The target was thioredoxin from Polyporaceae: MVVKAISGIEEYHSIINSDKVVLVEFWAQWCGPCRVMSPVFENMSNGTNGIQFFKVNIDDEDAISGEIGVRSIPMFVAFQHGRKIDQFIGASPPGLETLIHKVKASA

The starting binder was a nanobody, numbered sequentially along its chain: QVQLVESGGGLVQAEGSLRLSCLVSGDVFSSYPLGWYRQAPGKQREFVARIYKDGSTKYADSVRGRFTISKDNSKKTLYLQMGSLQPEDTAVYYCRLGSARLYWGQGTQVTVSS

In silico complex, binder last:
């Protein structure tokens, strides 16, 4: 499954209002830890059913990153029905895996 | 330890000019993108301008042609030259250094009177 990039605040709002759990990676090209974690995120998207995977480049989407309040990247945020339900910040594959398992169980 | 300190804000008449400065401590100045953001009362912080490690720049549409971002690596200082200022440019201006952690300065007030 391909991780789709979100473009624009209107698309972002439409996506996070999904009935399914939506998981979003916040990243930037200049972020070394993001280069480690983006492939991990994409690989997990191929192995996970019931969760929709997206990404937001914080340099291209200042309005989106401002609304969610990004302070560190990579940041992974789970949404459902327009609400943030959980998050994980940092470059740890086990940490991301834990987030995914938690939000699958609660969905 | 990374610290960013803005200066150069103040009160200016419409159509006037100001130059903001942001002094960045630490050895990270030339390694990551640097940018200016602003926040008007009651509004979300918005992007103004960014300069990347390779010297390329990006501007918000609202300031393109009026503002110029630049940096001096030897002085570890980021600049924003603001020209043709209008009342809607009134805001607290923040500098940002973009590493894995995003570092922000304390802000400097710019007020443009008519």
């Amino acid at each position: 499954m391909v991780v789709k990039a979100i473009s624009g605040i209107e698309e972002y709002h439409s996506i996070i209002n999904s009935d399914k759990v939506v998981l979003v990676e916040f990243w930037a090209q200049w972020c070394g830890p993001c280069r480690v974690m983006s492939p991990v995120f994409e690989n997990m998207s191929n192995g996970t059913n019931g969760i929709q995977f997206f990404k937001v480049n914080i340099d291209d989407e200042d309005a989106i990153s401002g609304e969610i309040g990004v302070r560190s990247i990579p940041m992974f945020v789970a949404f459902q029905h327009g609400r943030k339900i959980d998050q994980f910040i940092g470059a740890s594959p086990p940490g991301l895996e834990t987030l995914i398992h938690k939000v699958k169980a609660s969905a | 330890q990374v610290q960013l300190v803005e200066s150069g804000g103040g009160l200016v008449q419409a159509e006037g000019s100001l130059r903001l400065s942001c002094l960045v401590s630490g050895d990270v100045f030339s390694s990551y993108p640097l940018g200016w953001y602003r926040q008007a009362p009651g509004k979300q912080r918005e992007f103004v301008a960014r300069i990347y490690k390779d010297g390329s720049t990006k501007y918000a549409d609202s300031v393109r042609g009026r503002f110029t971002i630049s940096k001096d690596n030897s002085k570890k200082t980021l600049y924003l030259q603001m020209g043709s200022l209008q009342p809607e440019d009134t805001a607290v201006y923040y500098c940002r250094l973009g590493s894995a952690r995003l570092y922000w300065g304390q802000g400097t007030q710019v007020t443009v009177s008519s």

All structures and binding outcomes here were predicted by computation, and none was measured.

## Trial 1: CDR3 positions 100 and 101

As a result of Ala100→Val/Arg101→Leu, predicted affinity was lost relative to the starting design, which remained the parent (the best design so far). The binder's Ala100 had rested against target Pro33 and shared a backbone hydrogen bond with target Ile73, while Arg101 had grazed target Arg71 and Ser72. The variant could not be placed reliably on the target. A branched valine may have crowded the backbone pairing, but either substitution could have been responsible.

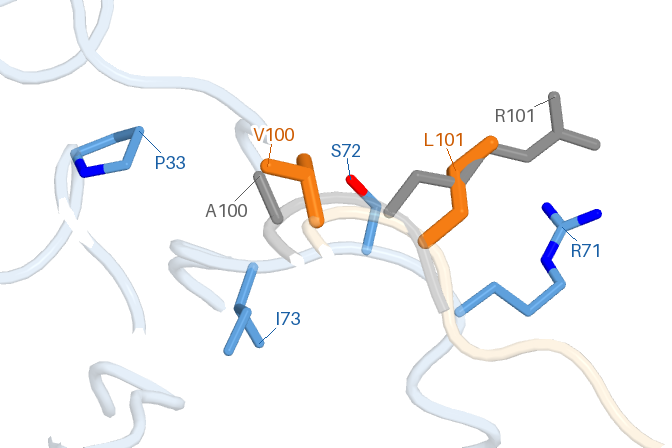
Ala100→Val/Arg101→Leu beside target Pro33, Arg71, Ser72 and Ile73, with old side chains gray, new ones orange and target residues blue. Each close-up shows one of several predicted models, with close polar atoms joined by dashes; a bond that most other predictions lack is treated as absent in the text.

## Trial 2: CDR2 position 50

The Arg50→Lys variant was built from the parent and was predicted to be a much weaker binder. Arg50 had formed salt bridges with target Asp59 and Asp62, also lying against Asp59 and hydrogen-bonding to its backbone. Lysine kept the charge but gave no dependable binding pose. In this parent, its single amino group perhaps could not replace arginine's broader network.

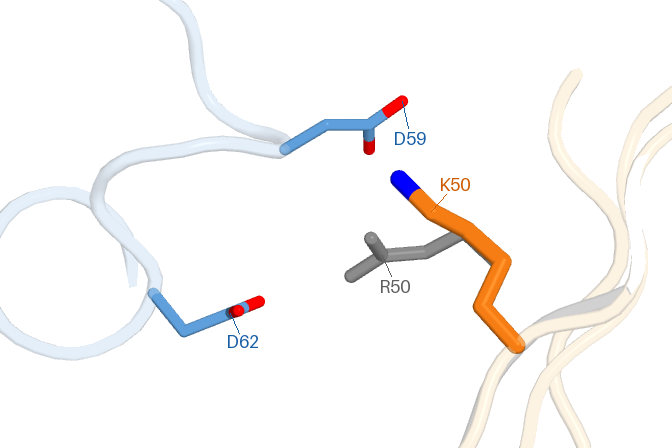
Arg50→Lys, overlaid on the parent's pose, with target Asp59 and Asp62.

## Trial 3: CDR3 position 98

For Gly98→Asp, the model expected binding to rise sharply, and this variant became the parent. Glycine had only brushed target Trp30, whereas aspartate lay against it. Elsewhere, the binder's Tyr52 gained a hydrogen bond and close packing with target Asp59, while Arg96 lost its salt bridge to that residue. The new packing and the recruited tyrosine apparently outweighed both this loss and the placement of another negative charge near Asp59.

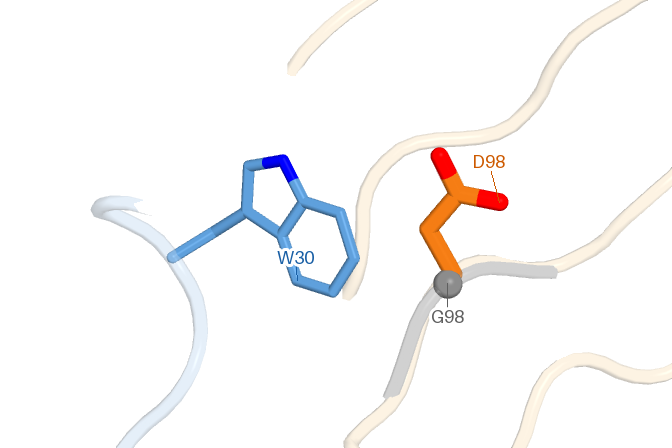
Gly98→Asp with target Trp30.

## Trial 4: positions 52 and 102

The binder carrying Tyr52→Leu/Leu102→Ser fell far short of the parent in predicted binding. Tyr52, in CDR2, had engaged target Asp59. Leu102, in CDR3, had nestled against target Ile58, Val70 and Arg71, with a backbone hydrogen bond to Arg71. The variant's position on the target was uncertain. It gave up both a hydrogen-bonding ring and a hydrophobic anchor, and either loss might have sufficed.

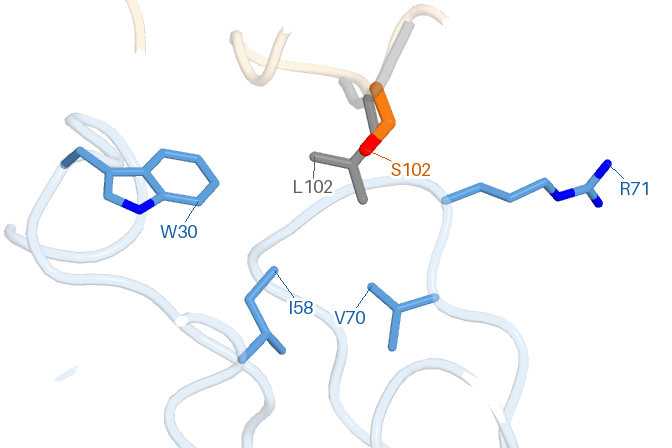
Leu102→Ser, overlaid on the parent's pose, with target Trp30, Ile58, Val70 and Arg71.

## Trial 5: CDR3 positions 96 and 99

With Arg96→Met/Ser99→Thr, much of the predicted affinity was lost. The binder's Arg96 had only lightly touched target Asp62, as had Ser99 with target Trp30, so these contacts did little to explain why no reliable complex emerged. Removing a positive charge near an acidic surface was one possible cause, but neither substitution was isolated.

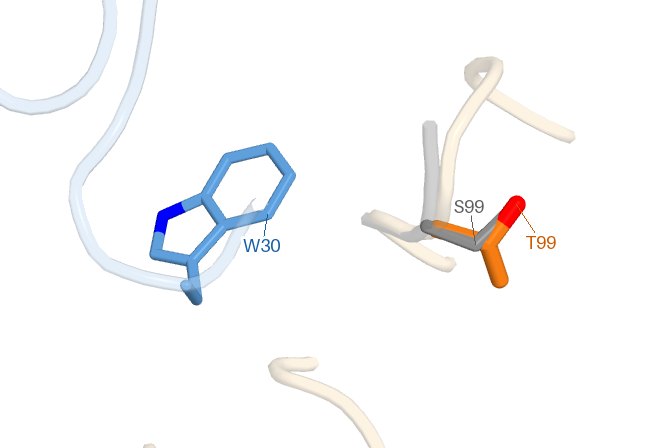
Ser99→Thr, overlaid on the parent's pose, with target Trp30.

## Trial 6: CDR3 position 101

The Arg101→Leu variant came out far weaker than the parent in the prediction, with no well-defined pose. Arg101's marginal contacts with target Arg71 and Ser72 did not account for so large a drop. The arginine may have supported the loop's shape or suited an exposed position better than a hydrophobic residue did.

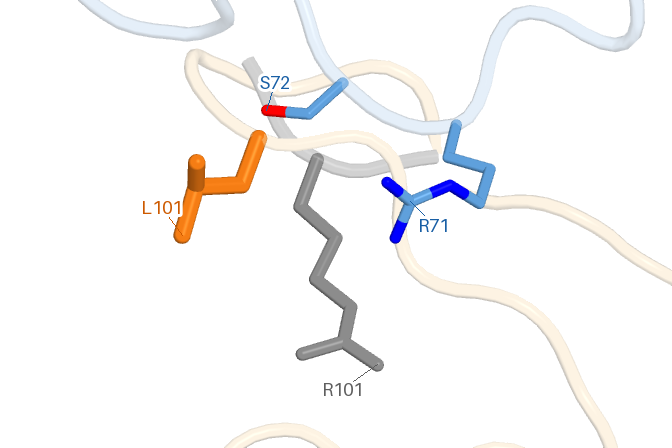
Arg101→Leu with target Arg71 and Ser72.

## Trial 7: positions 52 and 98

For Tyr52→Phe/Asp98→Glu, binding was expected to fall steeply. Both were conservative substitutions, yet the model could not settle on a complex. Phenylalanine lacked the hydroxyl that Tyr52 could offer target Asp59. Glutamate lengthened an acidic side chain that had fitted against target Trp30, close to Asp59's like charge. The two effects could not be separated.

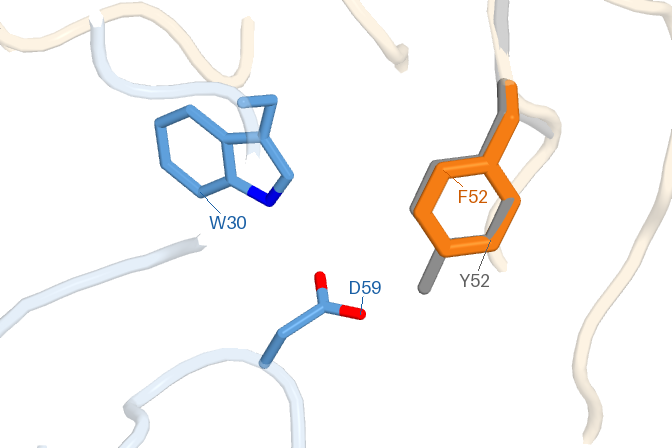
Tyr52→Phe, overlaid on the parent's pose, with target Trp30 and Asp59.

## Trial 8: CDR2 position 50

The binder carrying Arg50→Tyr greatly underperformed the parent in modelled binding and lacked a trustworthy pose. Arg50 had bridged target Asp59 and Asp62 and hydrogen-bonded to the Asp59 backbone. A neutral ring could form neither salt bridge, suggesting that this acidic patch needed a positive partner.

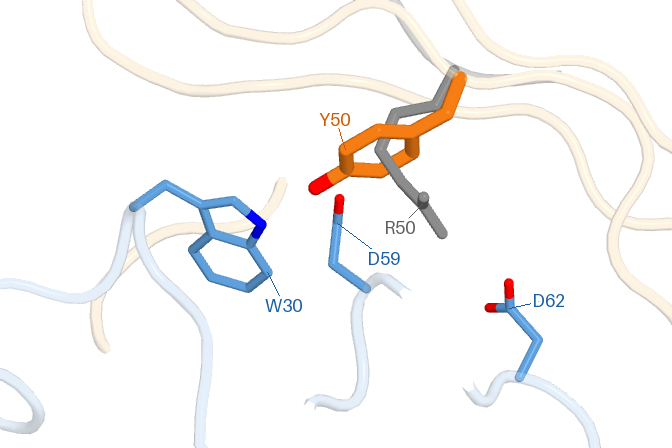
Arg50→Tyr, overlaid on the parent's pose, with target Trp30, Asp59 and Asp62.

## Trial 9: CDR3 positions 99 and 100

As a result of Ser99→Ala/Ala100→Ile, predicted affinity dropped substantially. The binder's Ser99 had skimmed target Trp30, and Ala100 had paired backbone to backbone with target Ile73. No convincing complex was found. As in the first trial, a branched residue at position 100 may have obstructed that close approach, although the lost serine hydroxyl could also have mattered.

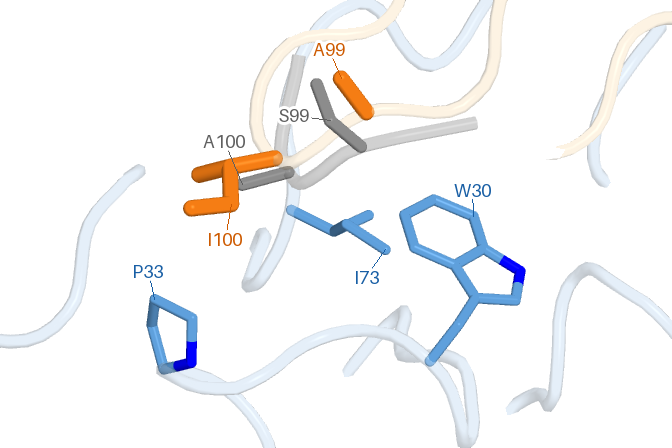
Ser99→Ala/Ala100→Ile with target Trp30, Pro33 and Ile73.

## Trial 10: CDR2 position 52

The Tyr52→Ser variant was computed to be much weaker than the parent, and its placement was unreliable. Serine retained a hydroxyl, but was probably too short to reproduce tyrosine's hydrogen bond to target Asp59, and it had no ring to lay against that residue.

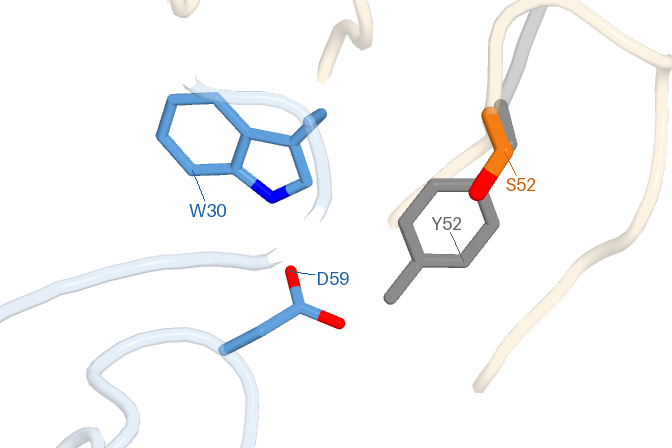
Tyr52→Ser, overlaid on the parent's pose, with target Trp30 and Asp59.

## Trial 11: CDR2 position 52

For Tyr52→Gly, the model expected a large fall in binding and found no clear way to seat the nanobody. Glycine removed the entire side chain that had packed and hydrogen-bonded with target Asp59. Together with the serine result, this suggested that tyrosine's size and reach mattered.

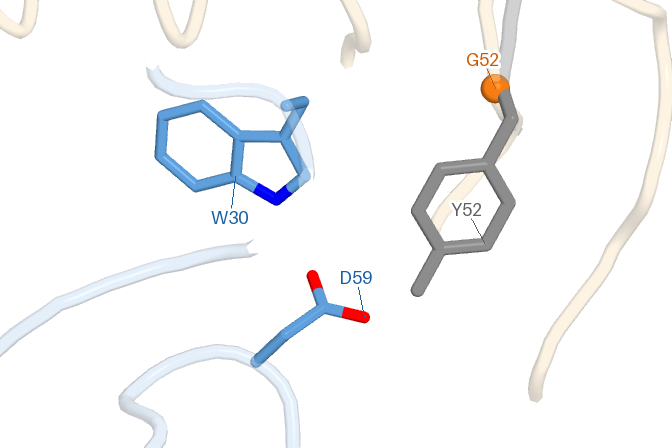
Tyr52→Gly, overlaid on the parent's pose, with target Trp30 and Asp59.

## Trial 12: CDR1 position 28

The binder carrying Val28→Ile roughly matched the parent in predicted binding and was not carried forward. Neither side chain made lasting contact with the target, so the extra carbon presumably had nothing there to engage.

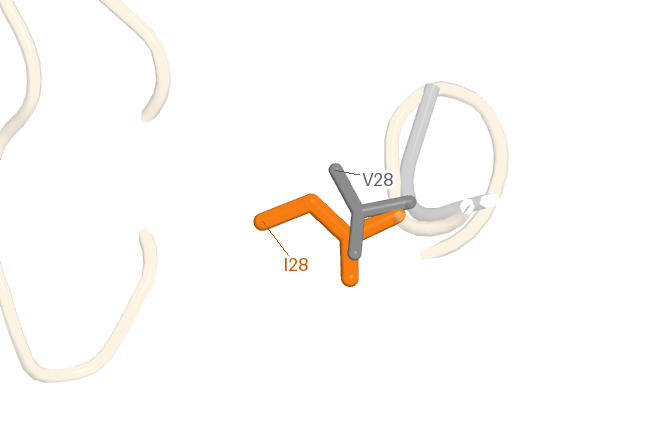
Val28→Ile, with no target residue close enough to be drawn.

## Trial 13: CDR3 positions 101 and 102

With Arg101→Phe/Leu102→Gln, predicted affinity fell heavily and the binding pose became uncertain. Polar glutamine was probably a poor replacement for the binder's Leu102 against target Ile58, Val70 and Arg71. However, Arg101, at the fringe of target Arg71 and Ser72, had already proved sensitive to a hydrophobic replacement, so the cause remained ambiguous.

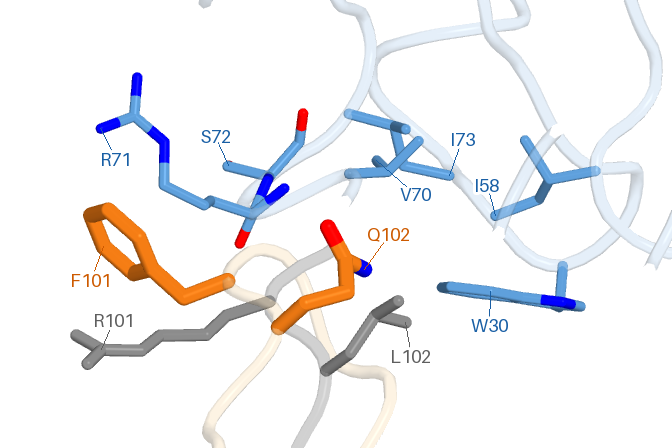
Arg101→Phe/Leu102→Gln with target Trp30, Ile58, Val70, Arg71, Ser72 and Ile73.

## Trial 14: positions 50 and 99

The Arg50→Lys/Ser99→Thr variant was predicted to be a much stronger binder and became the parent. Lys50 kept the salt bridge to target Asp59, giving up arginine's bonds to Asp62 and the Asp59 backbone. Thr99 lightly touched target Ile73 as well as Trp30. These contacts did not readily explain the gain, and neither substitution could be credited alone.

Both had appeared in weaker variants: Lys50 before Asp98 was present, and Thr99 alongside Met96. Their effects therefore seemed to depend on the surrounding residues.

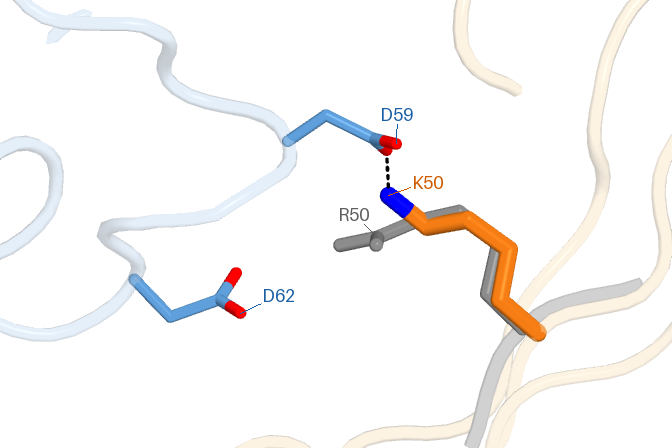
Arg50→Lys with target Asp59 and Asp62.

## Trial 15: positions 32 and 58

For Tyr32→Pro/Lys58→Phe, binding was expected to decline sharply, and no credible pose resulted. The binder's Lys58, in CDR2, had made a salt bridge with target Asp60 and a hydrogen bond to the Asp59 backbone, neither of which a phenylalanine side chain could supply. Tyr32 had only grazed target Trp30, but proline might also have distorted CDR1.

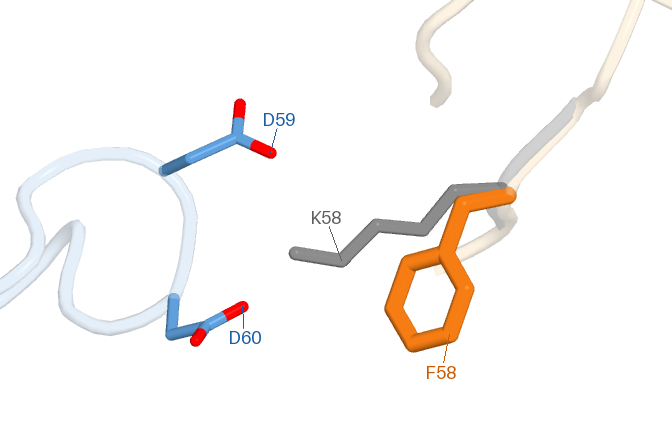
Lys58→Phe, overlaid on the parent's pose, with target Asp59 and Asp60.

## Trial 16: CDR3 position 99

The binder carrying Thr99→Lys fell well below the parent in modelled binding and could not be positioned with confidence. Thr99 had made only slight contact with target Trp30 and Ile73. A long, charged side chain may have fitted poorly beside these hydrophobic residues.

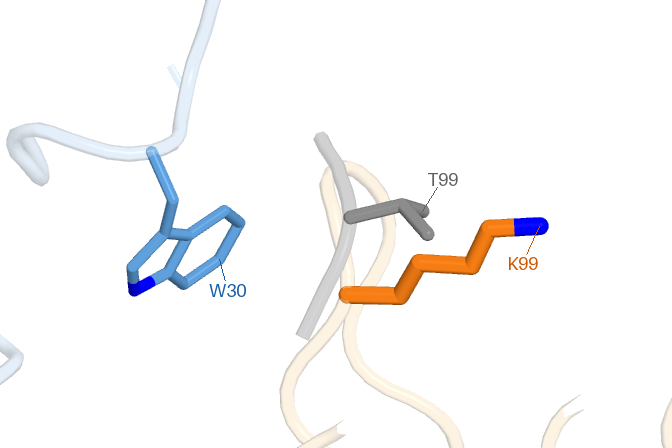
Thr99→Lys with target Trp30.

## What the predictions favored

The best design, from trial 14, carried Arg50→Lys/Gly98→Asp/Ser99→Thr: QVQLVESGGGLVQAEGSLRLSCLVSGDVFSSYPLGWYRQAPGKQREFVAKIYKDGSTKYADSVRGRFTISKDNSKKTLYLQMGSLQPEDTAVYYCRLDTARLYWGQGTQVTVSS

It was predicted to bind far better than the starting design, with a confidently modelled interface.

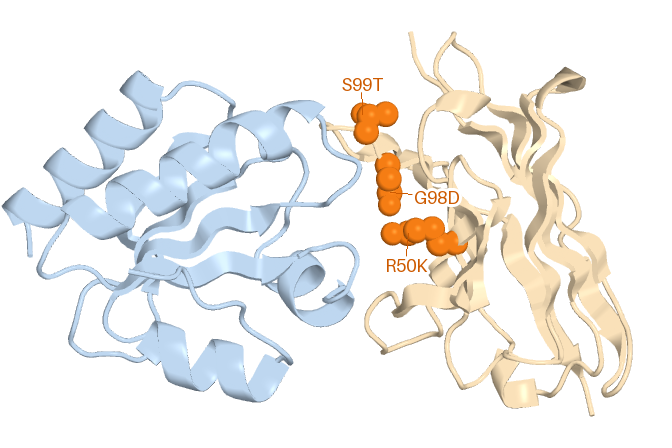
The final complex, with the target pale blue, the binder pale orange and side chains differing from the start as orange spheres.

At the target's acidic patch, the predictions favored positive and hydrogen-bonding partners. Binder Lys50 paired with Asp59, Lys58 paired with Asp60, and Tyr52 gave Asp59 both a ring and a hydrogen bond. The framework residues Tyr37 and Phe47, never varied, covered target Asp62.

On the more hydrophobic surface, they favored a close fit. Binder Pro33, Asp98 and Leu102 met target Trp30, with Leu102 also contacting Ile58, Val70 and Arg71. A small Ala100 sat against target Pro33, and the backbones of Ala100 and Leu102 bonded to target Ile73 and Arg71, respectively.

Single substitutions argued against tyrosine at binder position 50, small residues at 52, lysine at 99 and leucine at 101. Paired substitutions cautioned, less directly, against branching at 100, polar residues at 102, and losing the positive charge at 58 or 96.